Researcher: The binder covers a surface formed by the target's helices, nearby strands and loops, and both ends of its chain. The target is a predicted acetyltransferase from Pseudomonadota, possibly a single domain of it.

Target: MLIAKLAKEHDKSGFDCENEALNRFIRQQASQLLKRHETVIYGAIDNNRLAGFYTLSACQIMQSDDTELLKRQSPHSPIGCVLLGRLAVDKAYKGRRLGADLLLHAMQTAKKLSQMMGLAFVIVDAKDDTAKAFYERFGFVELSQHPLRLCYAIKDIPNF

Starting minibinder, 92 residues: SEERRLIMTFLLVMFEVKQALERLKQSGGDKEFIKRLETILKQMEELAGVPEGVADEDDDDEEESDYTPENLKKMRELIKQGRKLLDELANQ

Modelled complex:
């Protein structure tokens, strides 16, 4: 299943990841955020049907979010990051490693972006401990002050 | 951190092989080359396990264990093979 930037011809009307906020986001809200350049969306497409998606946005973190991990010479400067704000798989497409594929595509995209602007980490906000465990299996580590916010250093993402 | 980089490299190469395979199947690519990609992908997926979704951690499942030195060596071999196939495809 190919992952590509979400386009208007992609069918997202029946998307159901069993999370109503995410379902409402992709079915009703995404177009306006895209027009405002507040996010970009990538989707896994199966015969024009949206099977899963993720979003990327800019964000920043502070050294105070984890003083050991984020030790810096300038501790008051914000650290520029890429937020993987949403990751969702339609219930009909579970059991196909699609969540993993979406995450790996996002990591690769973040690495490419970091070659154009200063970005130190990929940030995820896990909604619960199950989501946290998923990201931890890929090597994300929690920020000590925000245990459901995890990070991955972009310097550790290989160039392909 | 060397181990973490190796594992991420392995997963990214496996992902790229999967995407290349999907593109070739959709475009009707060379069947022999498709079989070579399917073979390497199967080996990579068996080694990586099956991380999927955000749900369904069994109580009886041990977490995915740390990779053994033998598995890390196999990962390096499969990375090399996968990159070679991807390079061959890009040069067609």
């Amino acid at each position: 299943m190919l992952i590509a930037k979400l386009a208007k011809e992609h069918d997202k009307s029946g998307f159901d990841c069993e999370n109503e906020a995410l379902n409402r986001f992709i079915r009703q809200q995404a177009s306006q955020l895209l027009k405002r350049h507040e996010t970009v969306i990538y989707g896994a497409i199966d015969n024009n049907r949206l099977a899963g998606f993720y979003t990327l946005s800019a964000c920043q973190i502070m050294q105070s979010d984890d003083t050991e991990l984020l030790k810096r010479q300038s501790p008051h400067s914000p650290i520029g990051c890429v937020l993987l704000g949403r990751l969702a798989v339609d219930k009909a497409y579970k059991g196909r490693r699609l969540g993993a594929d979406l995450l790996l595509h996002a990591m690769q995209t973040a690495k490419k972006l970091s070659q154009m602007m200063g970005l130190a980490f990929v940030i995820v906000d896990a909604k619960d401990d199950t989501a946290k465990a998923f990201y931890e299996r890929f090597g994300f580590v929690e920020l000590s002050q925000h245990p459901l916010r995890l990070c991955y250093a972009i310097k550790d993402i290989p160039n392909f | 951190s060397e181990e973490r980089r190796l594992i991420m490299t392995f997963l990214l190469v496996m992902f790229e092989v999967k995407q290349a395979l999907e593109r070739l199947k959709q475009s009707g690519g060379d069947k022999e080359f498709i079989k070579r990609l399917e073979t390497i992908l199967k080996q990579m997926e068996e080694l990586a396990g099956v991380p999927e979704g955000v749900a369904d951690e069994d109580d009886d499942d041990e977490e995915e264990s740390d990779y053994t030195p033998e598995n890390l060596k196999k990962m390096r071999e499969l990375i090399k093979q996968g990159r070679k196939l991807l390079d061959e495809l890009a040069n067609q």

Modeller: All structures and binding effects here come from computational prediction, not from laboratory measurement. Each mutant is compared with the reference, the best design so far.

Researcher: What does R5N/M8W/V13W do?

Modeller: Predicted affinity falls sharply. In the reference's first helix, Arg5 forms a salt bridge with target Asp156, while Met8 and Val13 meet target Tyr152 and Phe160. The mutant cannot be placed reliably. The tryptophans may be too bulky, but no substitution can be blamed individually.

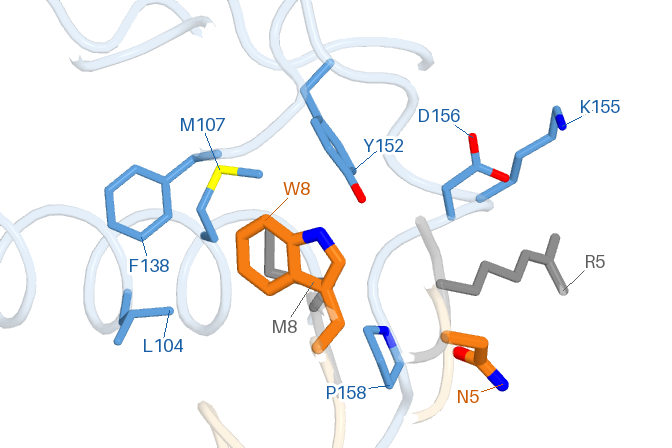
M8W and R5N near target Tyr152 and Asp156, with old side chains gray, new ones orange and target residues blue. In every panel, a dashed line is a polar contact in that particular model; the description keeps to bonds found in a majority of the models.

Researcher: And Q19R?

Modeller: Predicted affinity is about unchanged. Binder Gln19 hydrogen-bonds to the backbone of target Met1 and Ile3 and rests against Leu2. Arginine gives that up and only grazes target Ile3, His105 and Gln108, so those bonds appear dispensable.

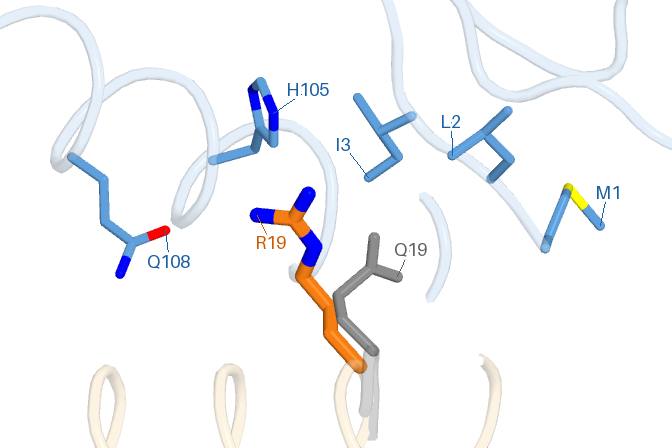
Q19R beside target Met1, Leu2, Ile3 and His105.

Researcher: What about E64K?

Modeller: The calculation has no clear preference. This binder loop position makes no lasting target contact with either charge.

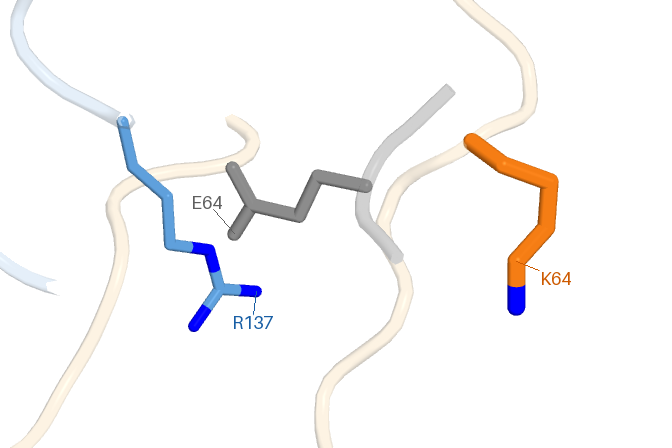
E64K with target Arg137.

Researcher: How does F15L fare?

Modeller: It is predicted to strengthen binding and becomes the reference. On the first helix, leucine keeps phenylalanine's contacts with target Asp101, Leu104 and His105 but leaves Ile3. The binder shifts: its Gln19 settles against target Ile3, and its Glu16 loses a hydrogen bond to target Gln108. The smaller hydrophobic side chain may let the helix seat more comfortably.

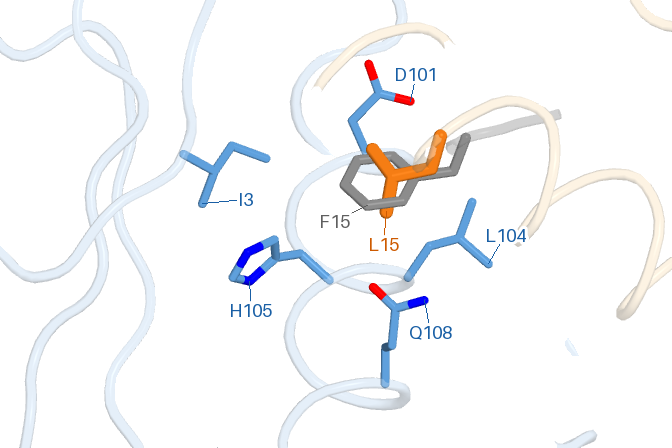
F15L among target Ile3, Asp101, Leu104 and His105.

Researcher: What happens with E16N/E32D/V54F?

Modeller: Predicted affinity rises, and all three substitutions are carried forward. Binder Asn16 stays against target Phe160, as glutamate does, and its neutral amide restores the hydrogen bond to Gln108. In the binder's loop, Val54 only brushes target Arg97, whereas Phe54 lies against hydrophobic Leu87, Phe134 and Tyr135. Position 32, in the second helix, has no stable contact either way. This mutant alone cannot assign the credit.

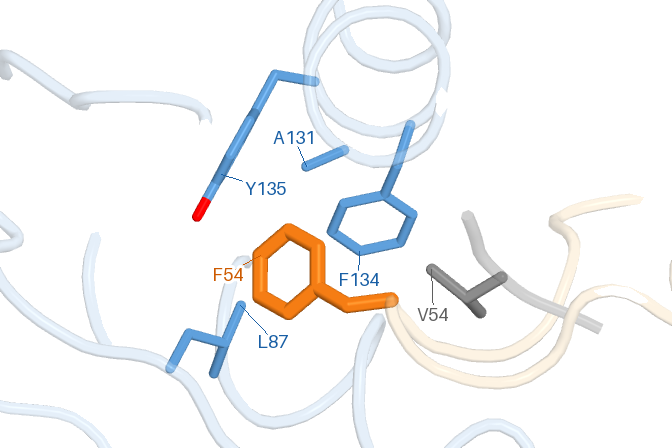
V54F near target Leu87, Phe134 and Tyr135, with the old binder overlaid on the new pose.

Researcher: And G53D/A55F/R83L?

Modeller: Predicted binding stays level. In the binder's loop, Asp53 trades glycine's slight touch on target Phe134 for a hydrogen bond to the Gly95 backbone, and Phe55 loses alanine's faint contact with target Lys94. In the third helix, Leu83 still meets target Phe160 but cannot make arginine's hydrogen bond to the Asn159 backbone. Phe160 also gains binder Leu12 as a neighbour and loses Leu86. Gains and losses may cancel.

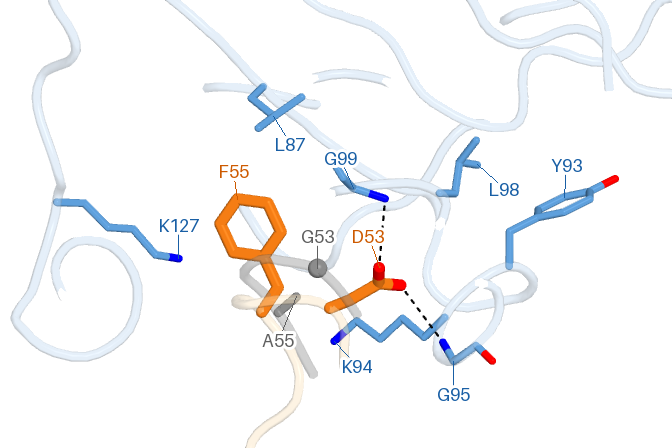
A55F and G53D near target Lys94 and Gly95.

Researcher: What does T9V do?

Modeller: It is neither favored nor disfavored by the calculation. The pose moves, but these similarly shaped first-helix residues both sit against target Pro158, suggesting that threonine's hydroxyl is unnecessary.

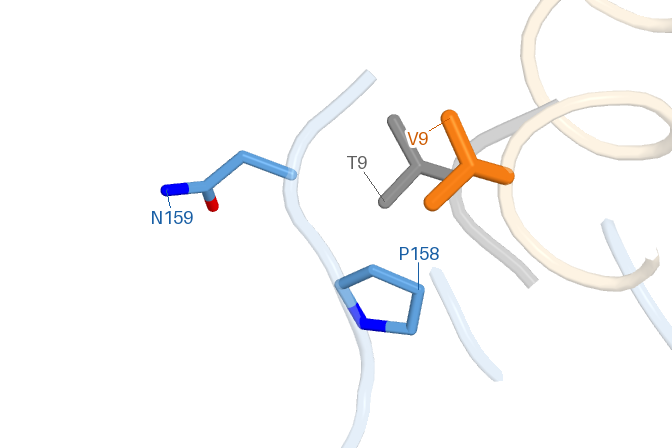
T9V beside target Pro158 and Asn159.

Researcher: How about A48L?

Modeller: Predicted affinity holds steady. Like alanine, leucine in this loop only skims target Arg97. Elsewhere, binder Lys18 comes near the like-charged Arg97 and binder Met8 leaves target Met107, with no evident net cost.

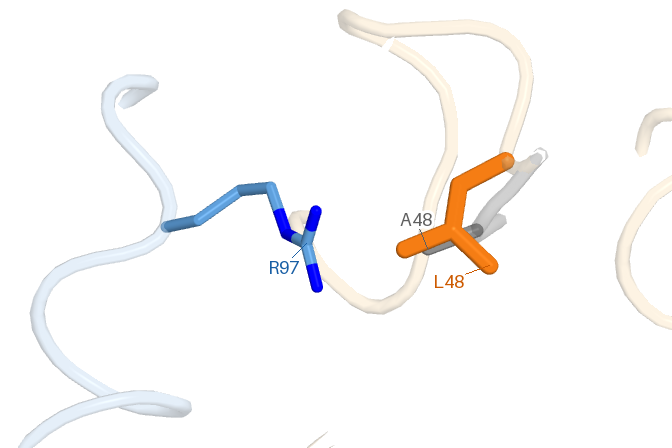
A48L with target Arg97.

Researcher: And F54K?

Modeller: Computed binding is about the same, so the reference stands. The pose shifts, and lysine replaces none of the ring's contacts with target Leu87, Phe134 and Tyr135. That hydrophobic patch seems less important than it looks.

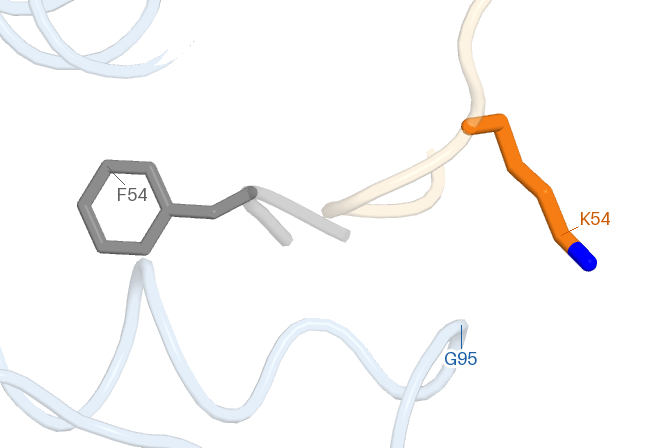
F54K with target Gly95, the old binder overlaid on the new pose.

Researcher: What about F54L?

Modeller: Again predicted affinity hardly moves. Leucine, though hydrophobic, also loses the patch and finds no steady partner. The earlier gain therefore probably does not depend on Phe54. Binder Asn16 is a plausible source, but no mutant isolates it.

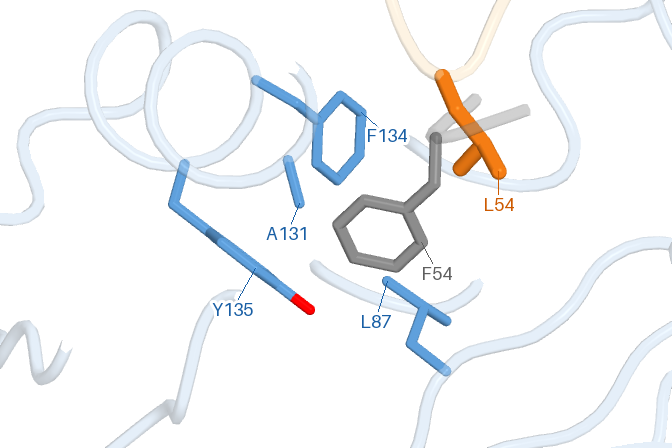
F54L near target Leu87, Phe134 and Tyr135.

Researcher: How does R5E/K18E/A55Q fare?

Modeller: It is disfavored by the calculation. Binder Lys18, on the first helix, forms a salt bridge with target Asp101. Glu18 instead puts a negative charge beside that aspartate, although it pairs with target Arg97. Binder Glu5 has looser contact with target Pro158 than arginine does, while Gln55 meets target Lys94 more fully than alanine. Repulsion at Asp101 is a reasonable explanation, but the substitutions come together.

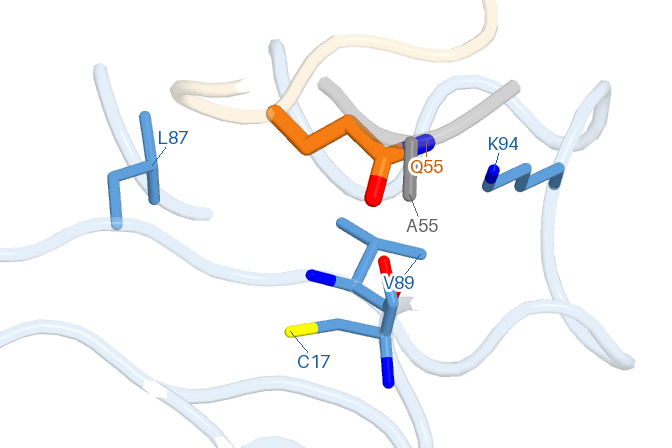
A55Q near target Leu87, Val89 and Lys94, with the old binder overlaid on the new pose.

Researcher: And Q19I?

Modeller: This is predicted to weaken binding. Isoleucine loses glutamine's backbone hydrogen bonds to target Met1 and Ile3 and its packing against Leu2 and Ile3, and merely brushes His105. Binder Glu22 gains a hydrogen bond to the target's Met1 backbone. Since arginine loses the same bonds without penalty, albeit in an earlier reference, their loss is an incomplete explanation. The site may suit a long, flexible polar side chain better than a branched hydrophobic one.

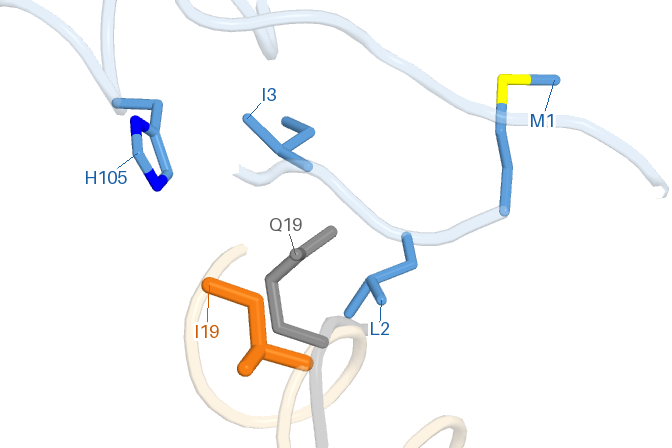
Q19I beside target Met1, Leu2, Ile3 and His105.

Researcher: What happens with R5H/M8L/D56N?

Modeller: Predicted affinity is much the same, despite a shifted pose. Binder His5 keeps the contact with target Pro158, and Leu8 retains target Tyr152 and Pro158 while losing Met107. In the loop, Asn56 gives up aspartate's marginal touch on target Gly95. A medium-sized hydrophobic residue seems adequate at position 8.

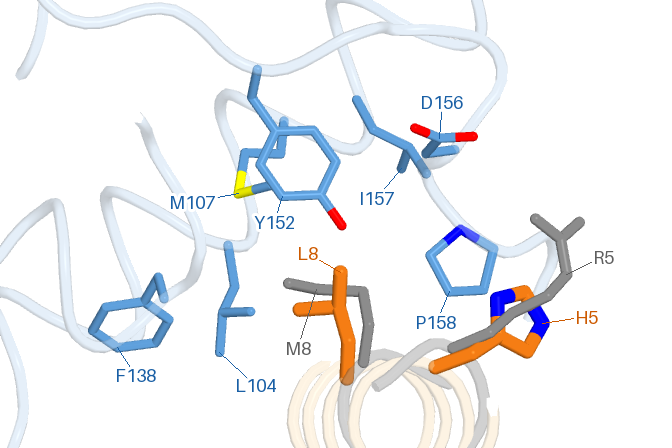
M8L and R5H near target Met107, Tyr152 and Pro158.

Researcher: What about R5N alone?

Modeller: The calculation finds little difference. Binder Arg5 leans on target Pro158 in this reference, while asparagine just reaches Asp156 and Pro158. That casts suspicion on the tryptophans in R5N/M8W/V13W, though only tentatively, because Arg5 has a salt bridge in the starting design that it lacks here.

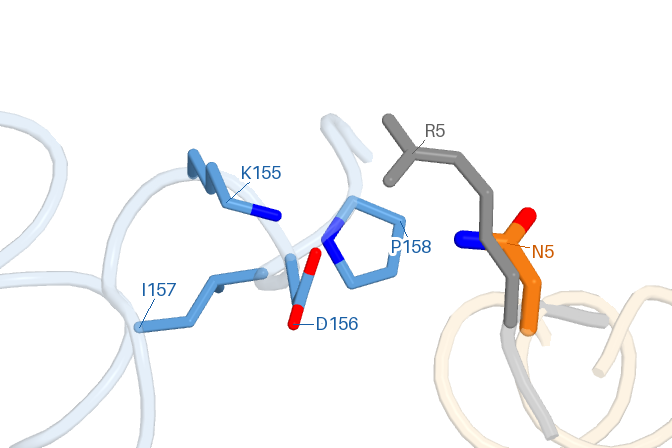
R5N near target Asp156 and Pro158.

Researcher: And E22D/A48E/E52P?

Modeller: Modelled affinity stays put. Binder Asp22 keeps glutamate's contacts with target Met1 and Leu2 and adds a hydrogen bond to the Met1 backbone. In the loop, Glu48 turns a glancing contact with target Arg97 into a salt bridge, while Pro52 loses glutamate's contact with target Gly95. The new polar bonds bring no net gain, perhaps because water competes for them.

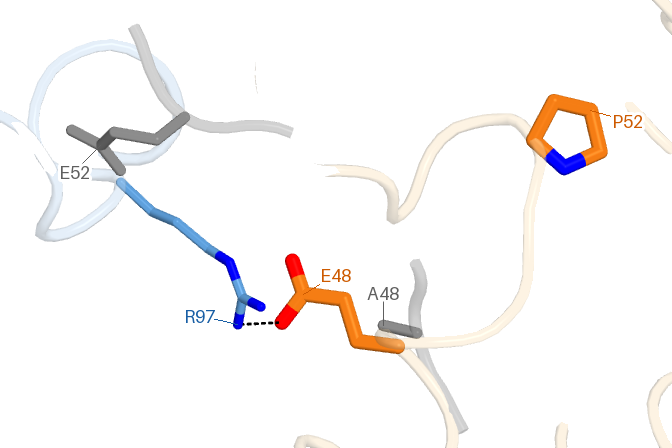
E52P and A48E with target Arg97, the old binder overlaid on the new pose.

Researcher: What does L12F/E45R/E52T do?

Modeller: It leaves predicted binding about equal. Binder Leu12 meets target Leu104 and Pro158, and phenylalanine also reaches Met107, Gln108, Ile157 and Phe160. However, binder Met8, a helical turn away, loses target Met107, Tyr152 and Pro158, so the ring may simply displace its neighbour. Thr52 loses the contact with target Gly95, and position 45, in the second helix, has no steady partner before or after.

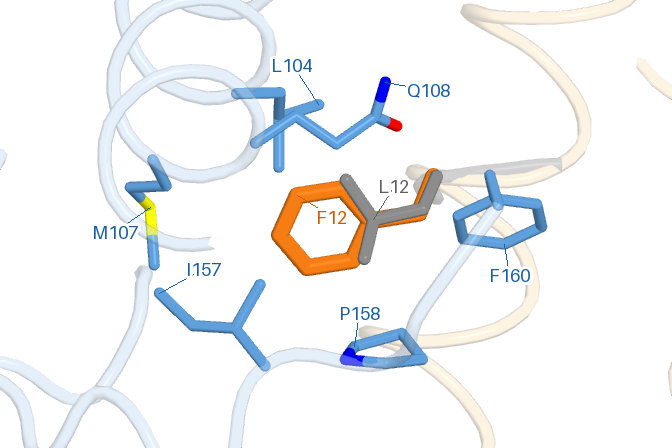
L12F among target Leu104, Met107, Pro158 and Phe160.

Researcher: Which design is best overall?

Modeller: The one carrying F15L/E16N/E32D/V54F. The calculation strongly favors it over the start and models its interface with confidence.

Its sequence: SEERRLIMTFLLVMLNVKQALERLKQSGGDKDFIKRLETILKQMEELAGVPEGFADEDDDDEEESDYTPENLKKMRELIKQGRKLLDELANQ

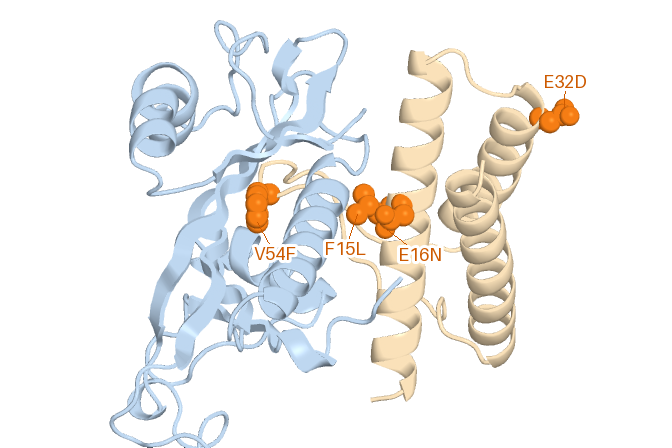
The whole final complex, target pale blue and binder pale orange, with side chains that differ from the start as orange spheres.

Researcher: What does this target want from a binder?

Modeller: The predictions favor a helix whose hydrophobic face, binder Met8, Leu11, Leu12, Val13 and Leu15, covers the target around Leu104, Phe138, Tyr152, Pro158 and Phe160. Leucine over phenylalanine at 15 is the clearest individual gain.

Polar residues border that face in the favored design. Binder Asn16 hydrogen-bonds to target Gln108, Lys18 pairs with target Asp101, and Gln19 engages the target's N-terminal backbone. Binder Arg83 and Leu86 add cover on target Phe160, while the loop tolerates varied side chains, even at 54.

The predictions argue against isoleucine at 19. With less certainty, since these come from combined substitutions, they also argue against a negative charge at 18 and tryptophans together at 8 and 13.